Designing a minibinder against a Saccharibacter nuclease

The site on this nuclease, from an unclassified Saccharibacter, poses a problem of mixed chemistry. Its helices present alanine, cysteine and leucine among acids, amides and a lysine, so a binder must cover nonpolar surface while accommodating polar groups that would otherwise face water. No experiment stands behind what follows: structures and binding outcomes alike are computed predictions.

The target sequence, possibly one domain of the protein: MVQELKESGGTPAILTMTPEQFTACLNLVHWSQRQLASILNVPRETVLEWGRGERSIPSDVVLWLKKRADHAQLNPPPRSPTVEEKE

The starting binder, of 90 residues: QSPEELKRELLRRFRGGEGAPPSLLGRFDALYRRNRGDPALAREILDIRNDARNRMVAFEILPASPENLRVLRRVFDEAERRLREIARRQ

Predicted complex (target, then binder):
């Protein structure tokens, strides 16, 4: 069962993201704003406006990006990957 | 103290708040200003501050799971430790 987030008397923060939080999430997932625009199939200018706080970030993007950032935080890239030498 | 309250407290100590002692960010900014004449050290201070800030800001929206709280505390403590280490070089 999917349960709506309960925050008695509070604002549904799960549906919003500040420009600073947006940028921090992109840094966590190692995406550029250009890459995000390509992933979402939206104009690059739209993503730039999100990062500048000039346009509201759609709630579906907010929810999706929060989940991606949480996963990335829990699953960081390998520190010293094994790389075979050229022979 | 609840996990969300702990998360909020650590974020407040990092960013600052009403009547709070100097935030960790504020301490980094002061250290940067004192060391503007040493470009390599000033760069080091900014790199540490920015890395910590990027990680801490993301936690504003991440859940206060035990795993996330451990990372949040580690990021905060490491940034503070590195700040103190640089301050001692003065």

At the outset, the binder's third helix runs across target Q21, A24, C25 and L28, while the following loop and fourth helix reach target D70 and Q73. Binder R15 and R53 form salt bridges with target E20. Each round mutates the working design, the best binder so far, and is judged against it.

Round 1. E60L replaces a third-helix glutamate that hydrogen-bonds to target Q21. With this mutation applied, predicted binding is reduced, and the starting binder remains the working design. The variant cannot be placed on the target with confidence. Leucine has no side-chain group that can accept a hydrogen bond, so the loss of a polar partner for the target's amide is a plausible cause.

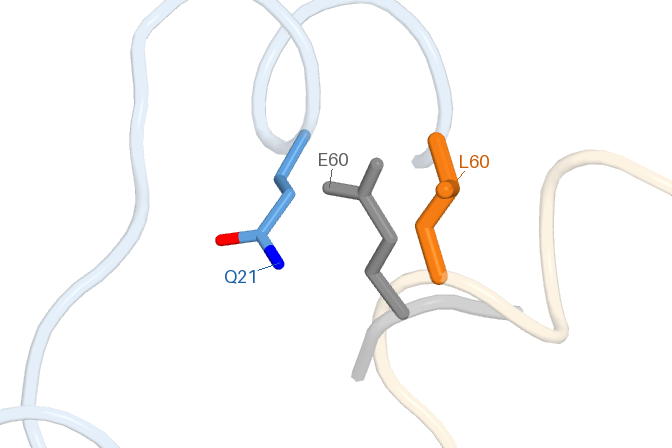
E60L beside target Q21, with the old side chain in gray, the new one in orange and target residues in blue. In every panel, a dashed line is a polar contact in that particular model; only those that persist from model to model count as bonds in the text.

Round 2. I61V removes one carbon from a third-helix residue lying against target Q21, C25 and K66. The expected effect on affinity is strongly beneficial, and the mutation is carried forward. Valine still meets target Q21 and K66 but no longer C25, and binder A58 gains contact with target A24. The shorter branched side chain probably lets the helix settle more comfortably.

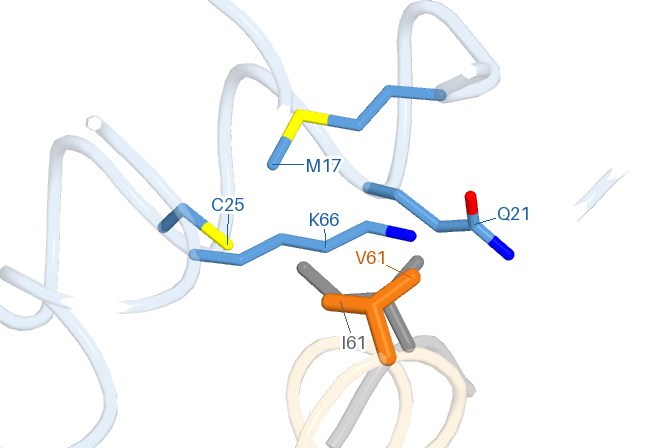
I61V with target M17, Q21, C25 and K66.

Round 3. N68R alters a fourth-helix asparagine that, in the working design, hydrogen-bonds to target D70 and Q73. The mutation greatly weakens the modelled association and is dropped. No reliable binding arrangement emerges. Although arginine complements aspartate in charge, its long side chain may not fit where a compact amide serves both partners in this pose.

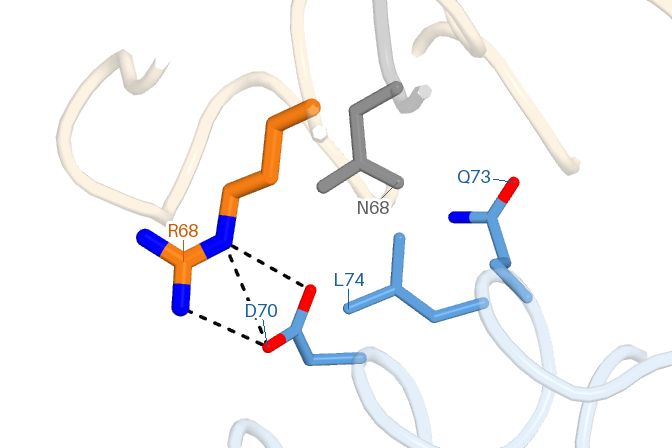
N68R with target D70, Q73 and L74.

Round 4. V57Y puts an aromatic ring in place of a third-helix valine that rests against target E20. The binder with V57Y is predicted to underperform the working design by a wide margin, so valine stays. Its position on the target is uncertain, and a reasonable inference is that tyrosine is too bulky for the space between the helices.

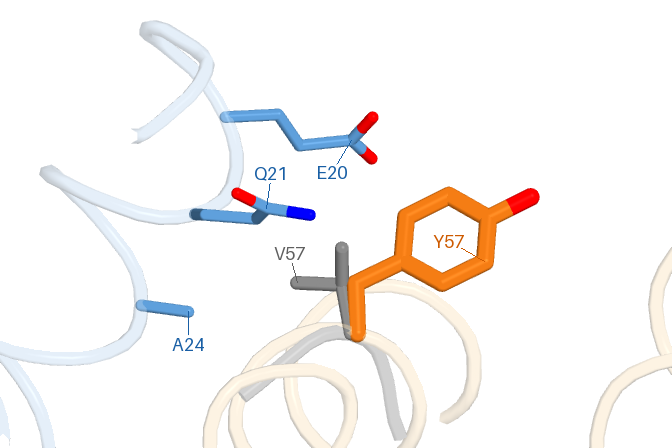
V57Y, laid onto the earlier design's pose, with target E20, Q21 and A24.

Round 5. A58L enlarges a third-helix alanine that touches target A24 and L28. When it is applied, the hold on the target is expected to weaken, and alanine is retained. Leucine reaches the same two residues, but binder F59, N68 and V71 all lose contact with target Q73. In this setting, the extra bulk may lever the binder away from that glutamine.

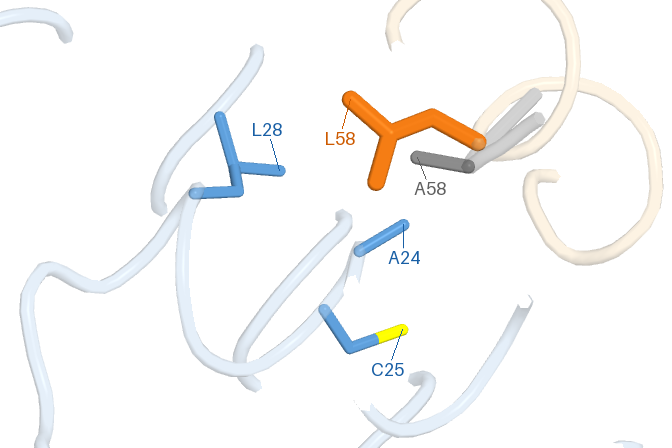
A58L with target A24, C25 and L28.

Round 6. V61E introduces a carboxylate where valine contacts target Q21 and K66. With this mutation applied, predicted binding is sharply reduced, and it is discarded. The model finds no dependable placement. The target's lysine might seem an inviting partner, but glutamate is longer than valine and costly to strip of water, which probably outweighs any attraction.

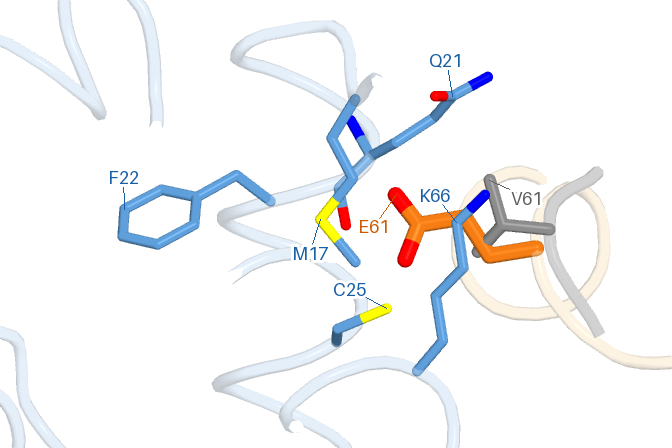
V61E, laid onto the earlier design's pose, with target M17, Q21, F22, C25 and K66.

Round 7. E60D shortens the glutamate that hydrogen-bonds to target Q21 while keeping its charge. The computed effect on affinity is detrimental, so glutamate stays. Aspartate still makes the bond and lies against that glutamine, but three contacts disappear: binder R15 with target E20, binder A58 with target A24, and binder F59 with target Q73. Maintaining the bond with a shorter reach may pull the binder out of alignment.

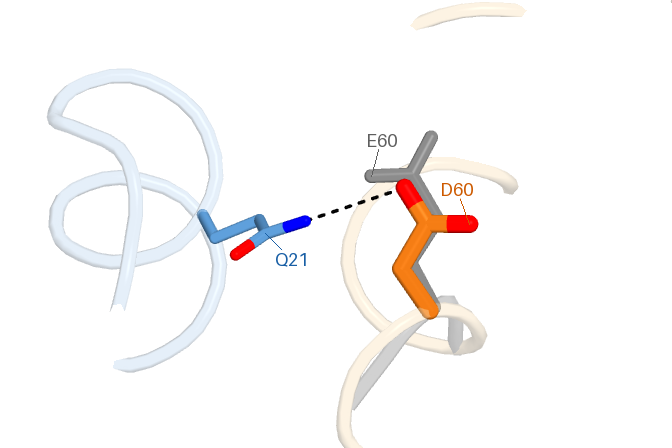
E60D with target Q21.

Round 8. N68H substitutes an imidazole ring for the amide bonded to target D70 and Q73. Relative to the working design, it weakens the predicted association and is not kept. Histidine bonds only to target D70 and touches L74. Binder N54 gains contact with target N27, and the backbone of binder R55 bonds to target Q73, while binder A58, P63 and V71 part from target L28, D70 and Q73 respectively. The ring seems to force a less favorable seating.

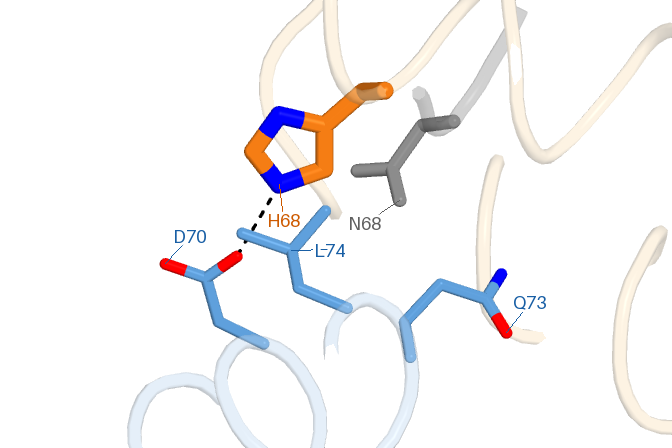
N68H with target D70, Q73 and L74.

Round 9. A58L, V61T and N68R come together. Beforehand, the alanine touches target A24 and L28, the valine meets target Q21 and K66, and the asparagine bonds to target D70 and Q73. The triple mutant is predicted to outbind the working design and replaces it. The pose shifts: binder L58 lies against target L28 and A69, T61 keeps valine's partners, and R68 forms a salt bridge with target D70. Binder N54 gains target A24 and L28, and binder R55 also reaches that leucine. Lost are the links from binder R15, E60 and L62 to target E20, Q21 and A69 respectively. Two of these mutations were unfavorable alone, so the shift may be what accommodates them, but no single one can take the credit.

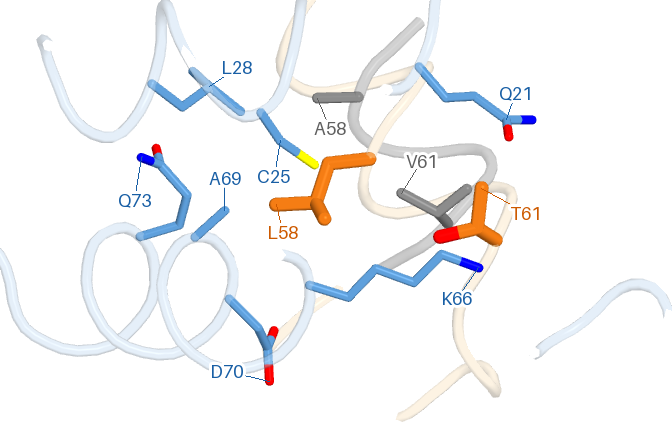
A58L and V61T with target Q21, C25, L28, K66, A69, D70 and Q73.

Round 10. V71I adds a carbon to a fourth-helix valine that only grazes target Q73 and L74. When it is applied, predicted binding persists essentially unchanged, and the working design keeps valine. Isoleucine does settle against target L74, but this contact is probably too peripheral to matter much.

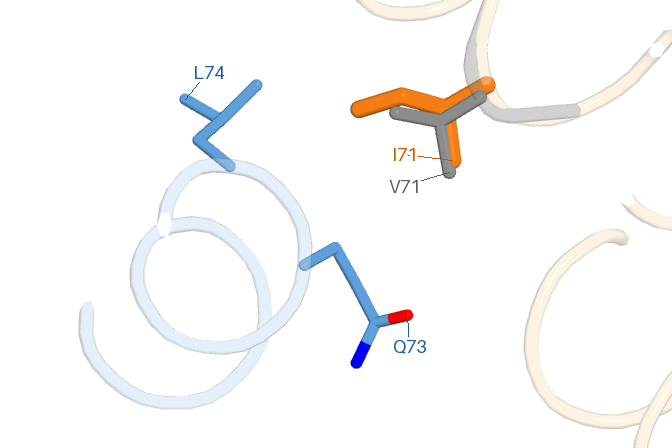
V71I with target Q73 and L74.

Round 11. A30D, V57N and T61L are combined. The alanine, in the second helix, has no consistent target contact; the valine now meets target E20, Q21 and A24, and the threonine target Q21 and K66. With all three applied, predicted binding is greatly reduced, and none is kept. No trustworthy pose results. Asparagine may be too polar for its place, or leucine too large, but the effects of the three mutations cannot be separated.

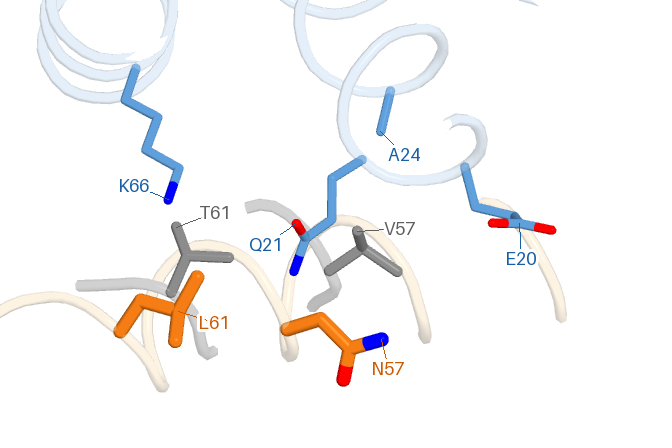
T61L and V57N with target E20, Q21, A24 and K66.

Round 12. F59V removes the third-helix aromatic ring that lies against target Q73. The expected effect on affinity is severely detrimental, so phenylalanine stays. The variant has no well-defined place on the target. A broad ring can cover a glutamine side chain as valine cannot, and it may also brace the binder's own helices.

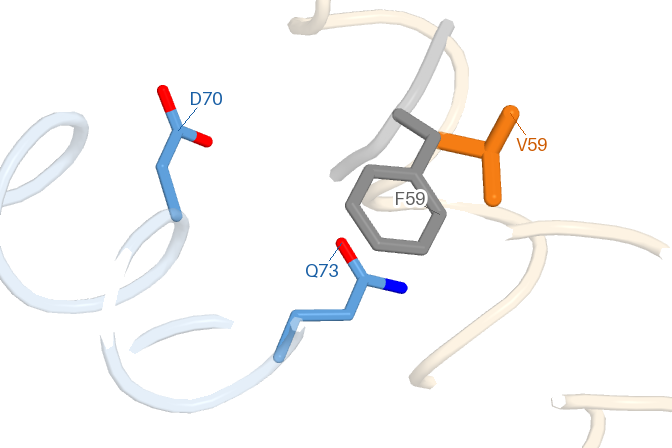
F59V with target D70 and Q73.

Round 13. N54D turns a third-helix amide touching target A24 and L28 into an acid of nearly the same shape. The mutation strengthens the modelled association and joins the working design. Aspartate keeps both contacts and adds a hydrogen bond to target N27. Its carboxylate is a good acceptor for that amide, which likely explains the gain.

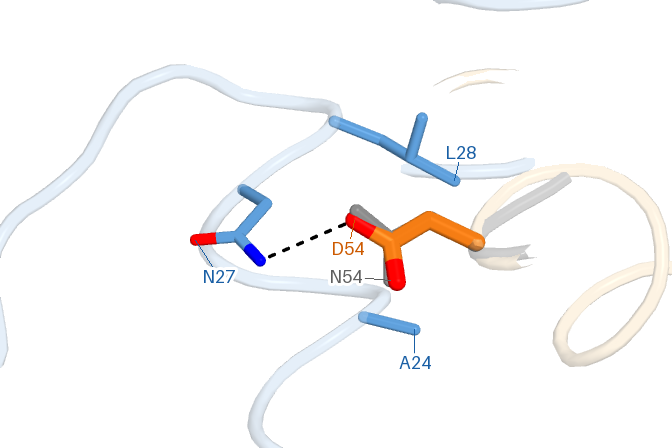
N54D with target A24, N27 and L28.

Round 14. D54R reverses the charge of the residue that touches target A24 and L28 and bonds to N27. The binder with D54R is expected to underperform the working design, and aspartate is retained. Arginine contacts all three target residues but makes no hydrogen bond. Binder R53 gains a salt bridge with target E20, while binder V57 loses target A24. The new bridge apparently cannot compensate for the missing bond and disturbed fit.

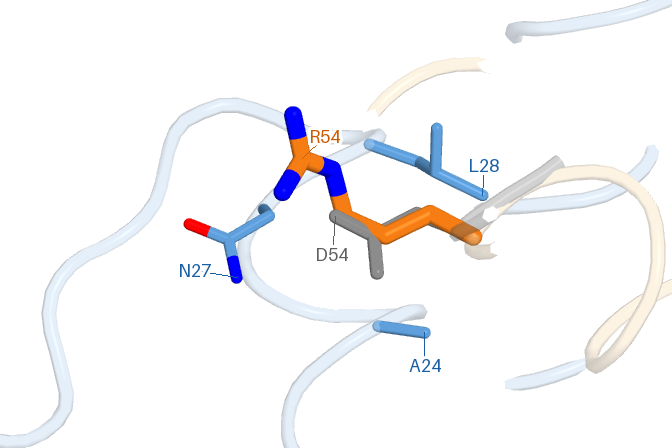
D54R with target A24, N27 and L28.

Round 15. V57D places an acid where valine meets target E20, Q21 and A24. When it is applied, computed binding weakens drastically, and the mutation is rejected. Aspartate only brushes target Q21 and A24. Binder D54 loses target L28, and binder R55 and F59 lose their hydrogen bond and contact, respectively, with target Q73. Repulsion from target E20 and the loss of nonpolar surface are likely causes.

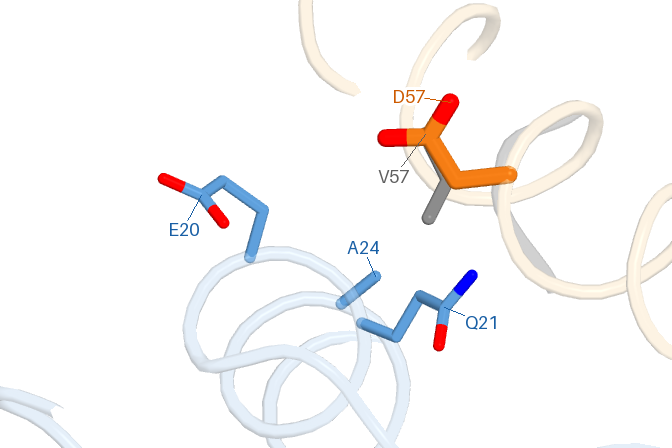
V57D with target E20, Q21 and A24.

Round 16. L72Q makes a polar residue of a fourth-helix leucine that has no lasting contact with the target. With this mutation applied, predicted binding is roughly maintained, and the working design is left as it is. Glutamine hydrogen-bonds to target Q73, which binder V71 now also touches, but binder D54 loses target L28 and binder F59 loses target Q73. The gains and losses appear to cancel.

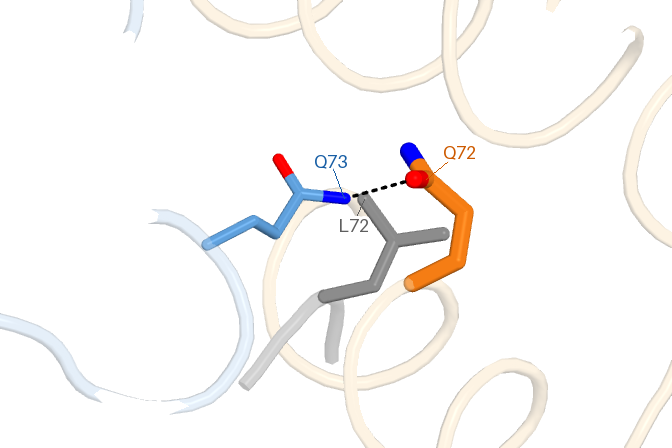
L72Q with target Q73.

The best design overall is the one from round 13, carrying N54D, A58L, I61T and N68R. It is predicted to bind far better than the starting binder, with a confidently modelled interface.

Its sequence: QSPEELKRELLRRFRGGEGAPPSLLGRFDALYRRNRGDPALAREILDIRNDARDRMVLFETLPASPERLRVLRRVFDEAERRLREIARRQ

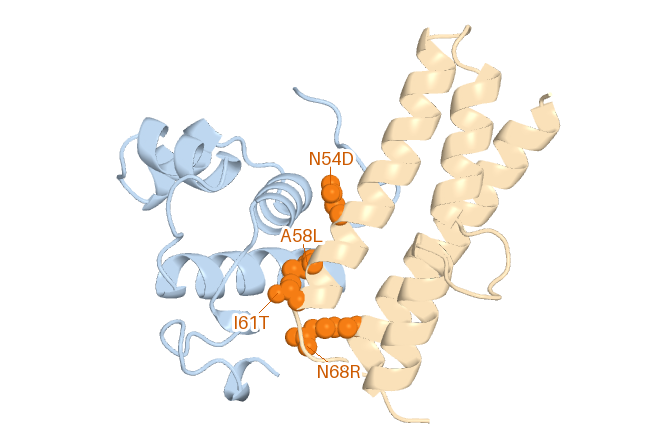
The whole final complex, with the target in pale blue, the binder in pale orange and the side chains that differ from the start as orange spheres.

The predictions favor a closely fitted third helix as the core of the interface. Binder position 57 suits a small nonpolar residue such as valine against target E20, Q21 and A24. Position 61 suits a short branched one, valine or, in the shifted pose, threonine, against target Q21 and K66. Position 59 favors phenylalanine over valine beside target Q73, and position 54 favors aspartate as an acceptor for target N27.

Binder L58, against target L28 and A69, and binder R68, paired with target D70, are favored only as part of the set that includes T61. The remaining contacts come from binder R55 with target L28 and Q73, binder L62 with target K66 and D70, and binder E67 with target L74.

The predictions argue against acids at binder positions 57 and 61, a bulky ring at 57 and arginine at 54. Glutamate is preferred to leucine or aspartate at 60, at least before the pose shifts, while the added contacts at 71 and 72 bring no clear benefit. A new contact is best judged together with whatever it displaces elsewhere.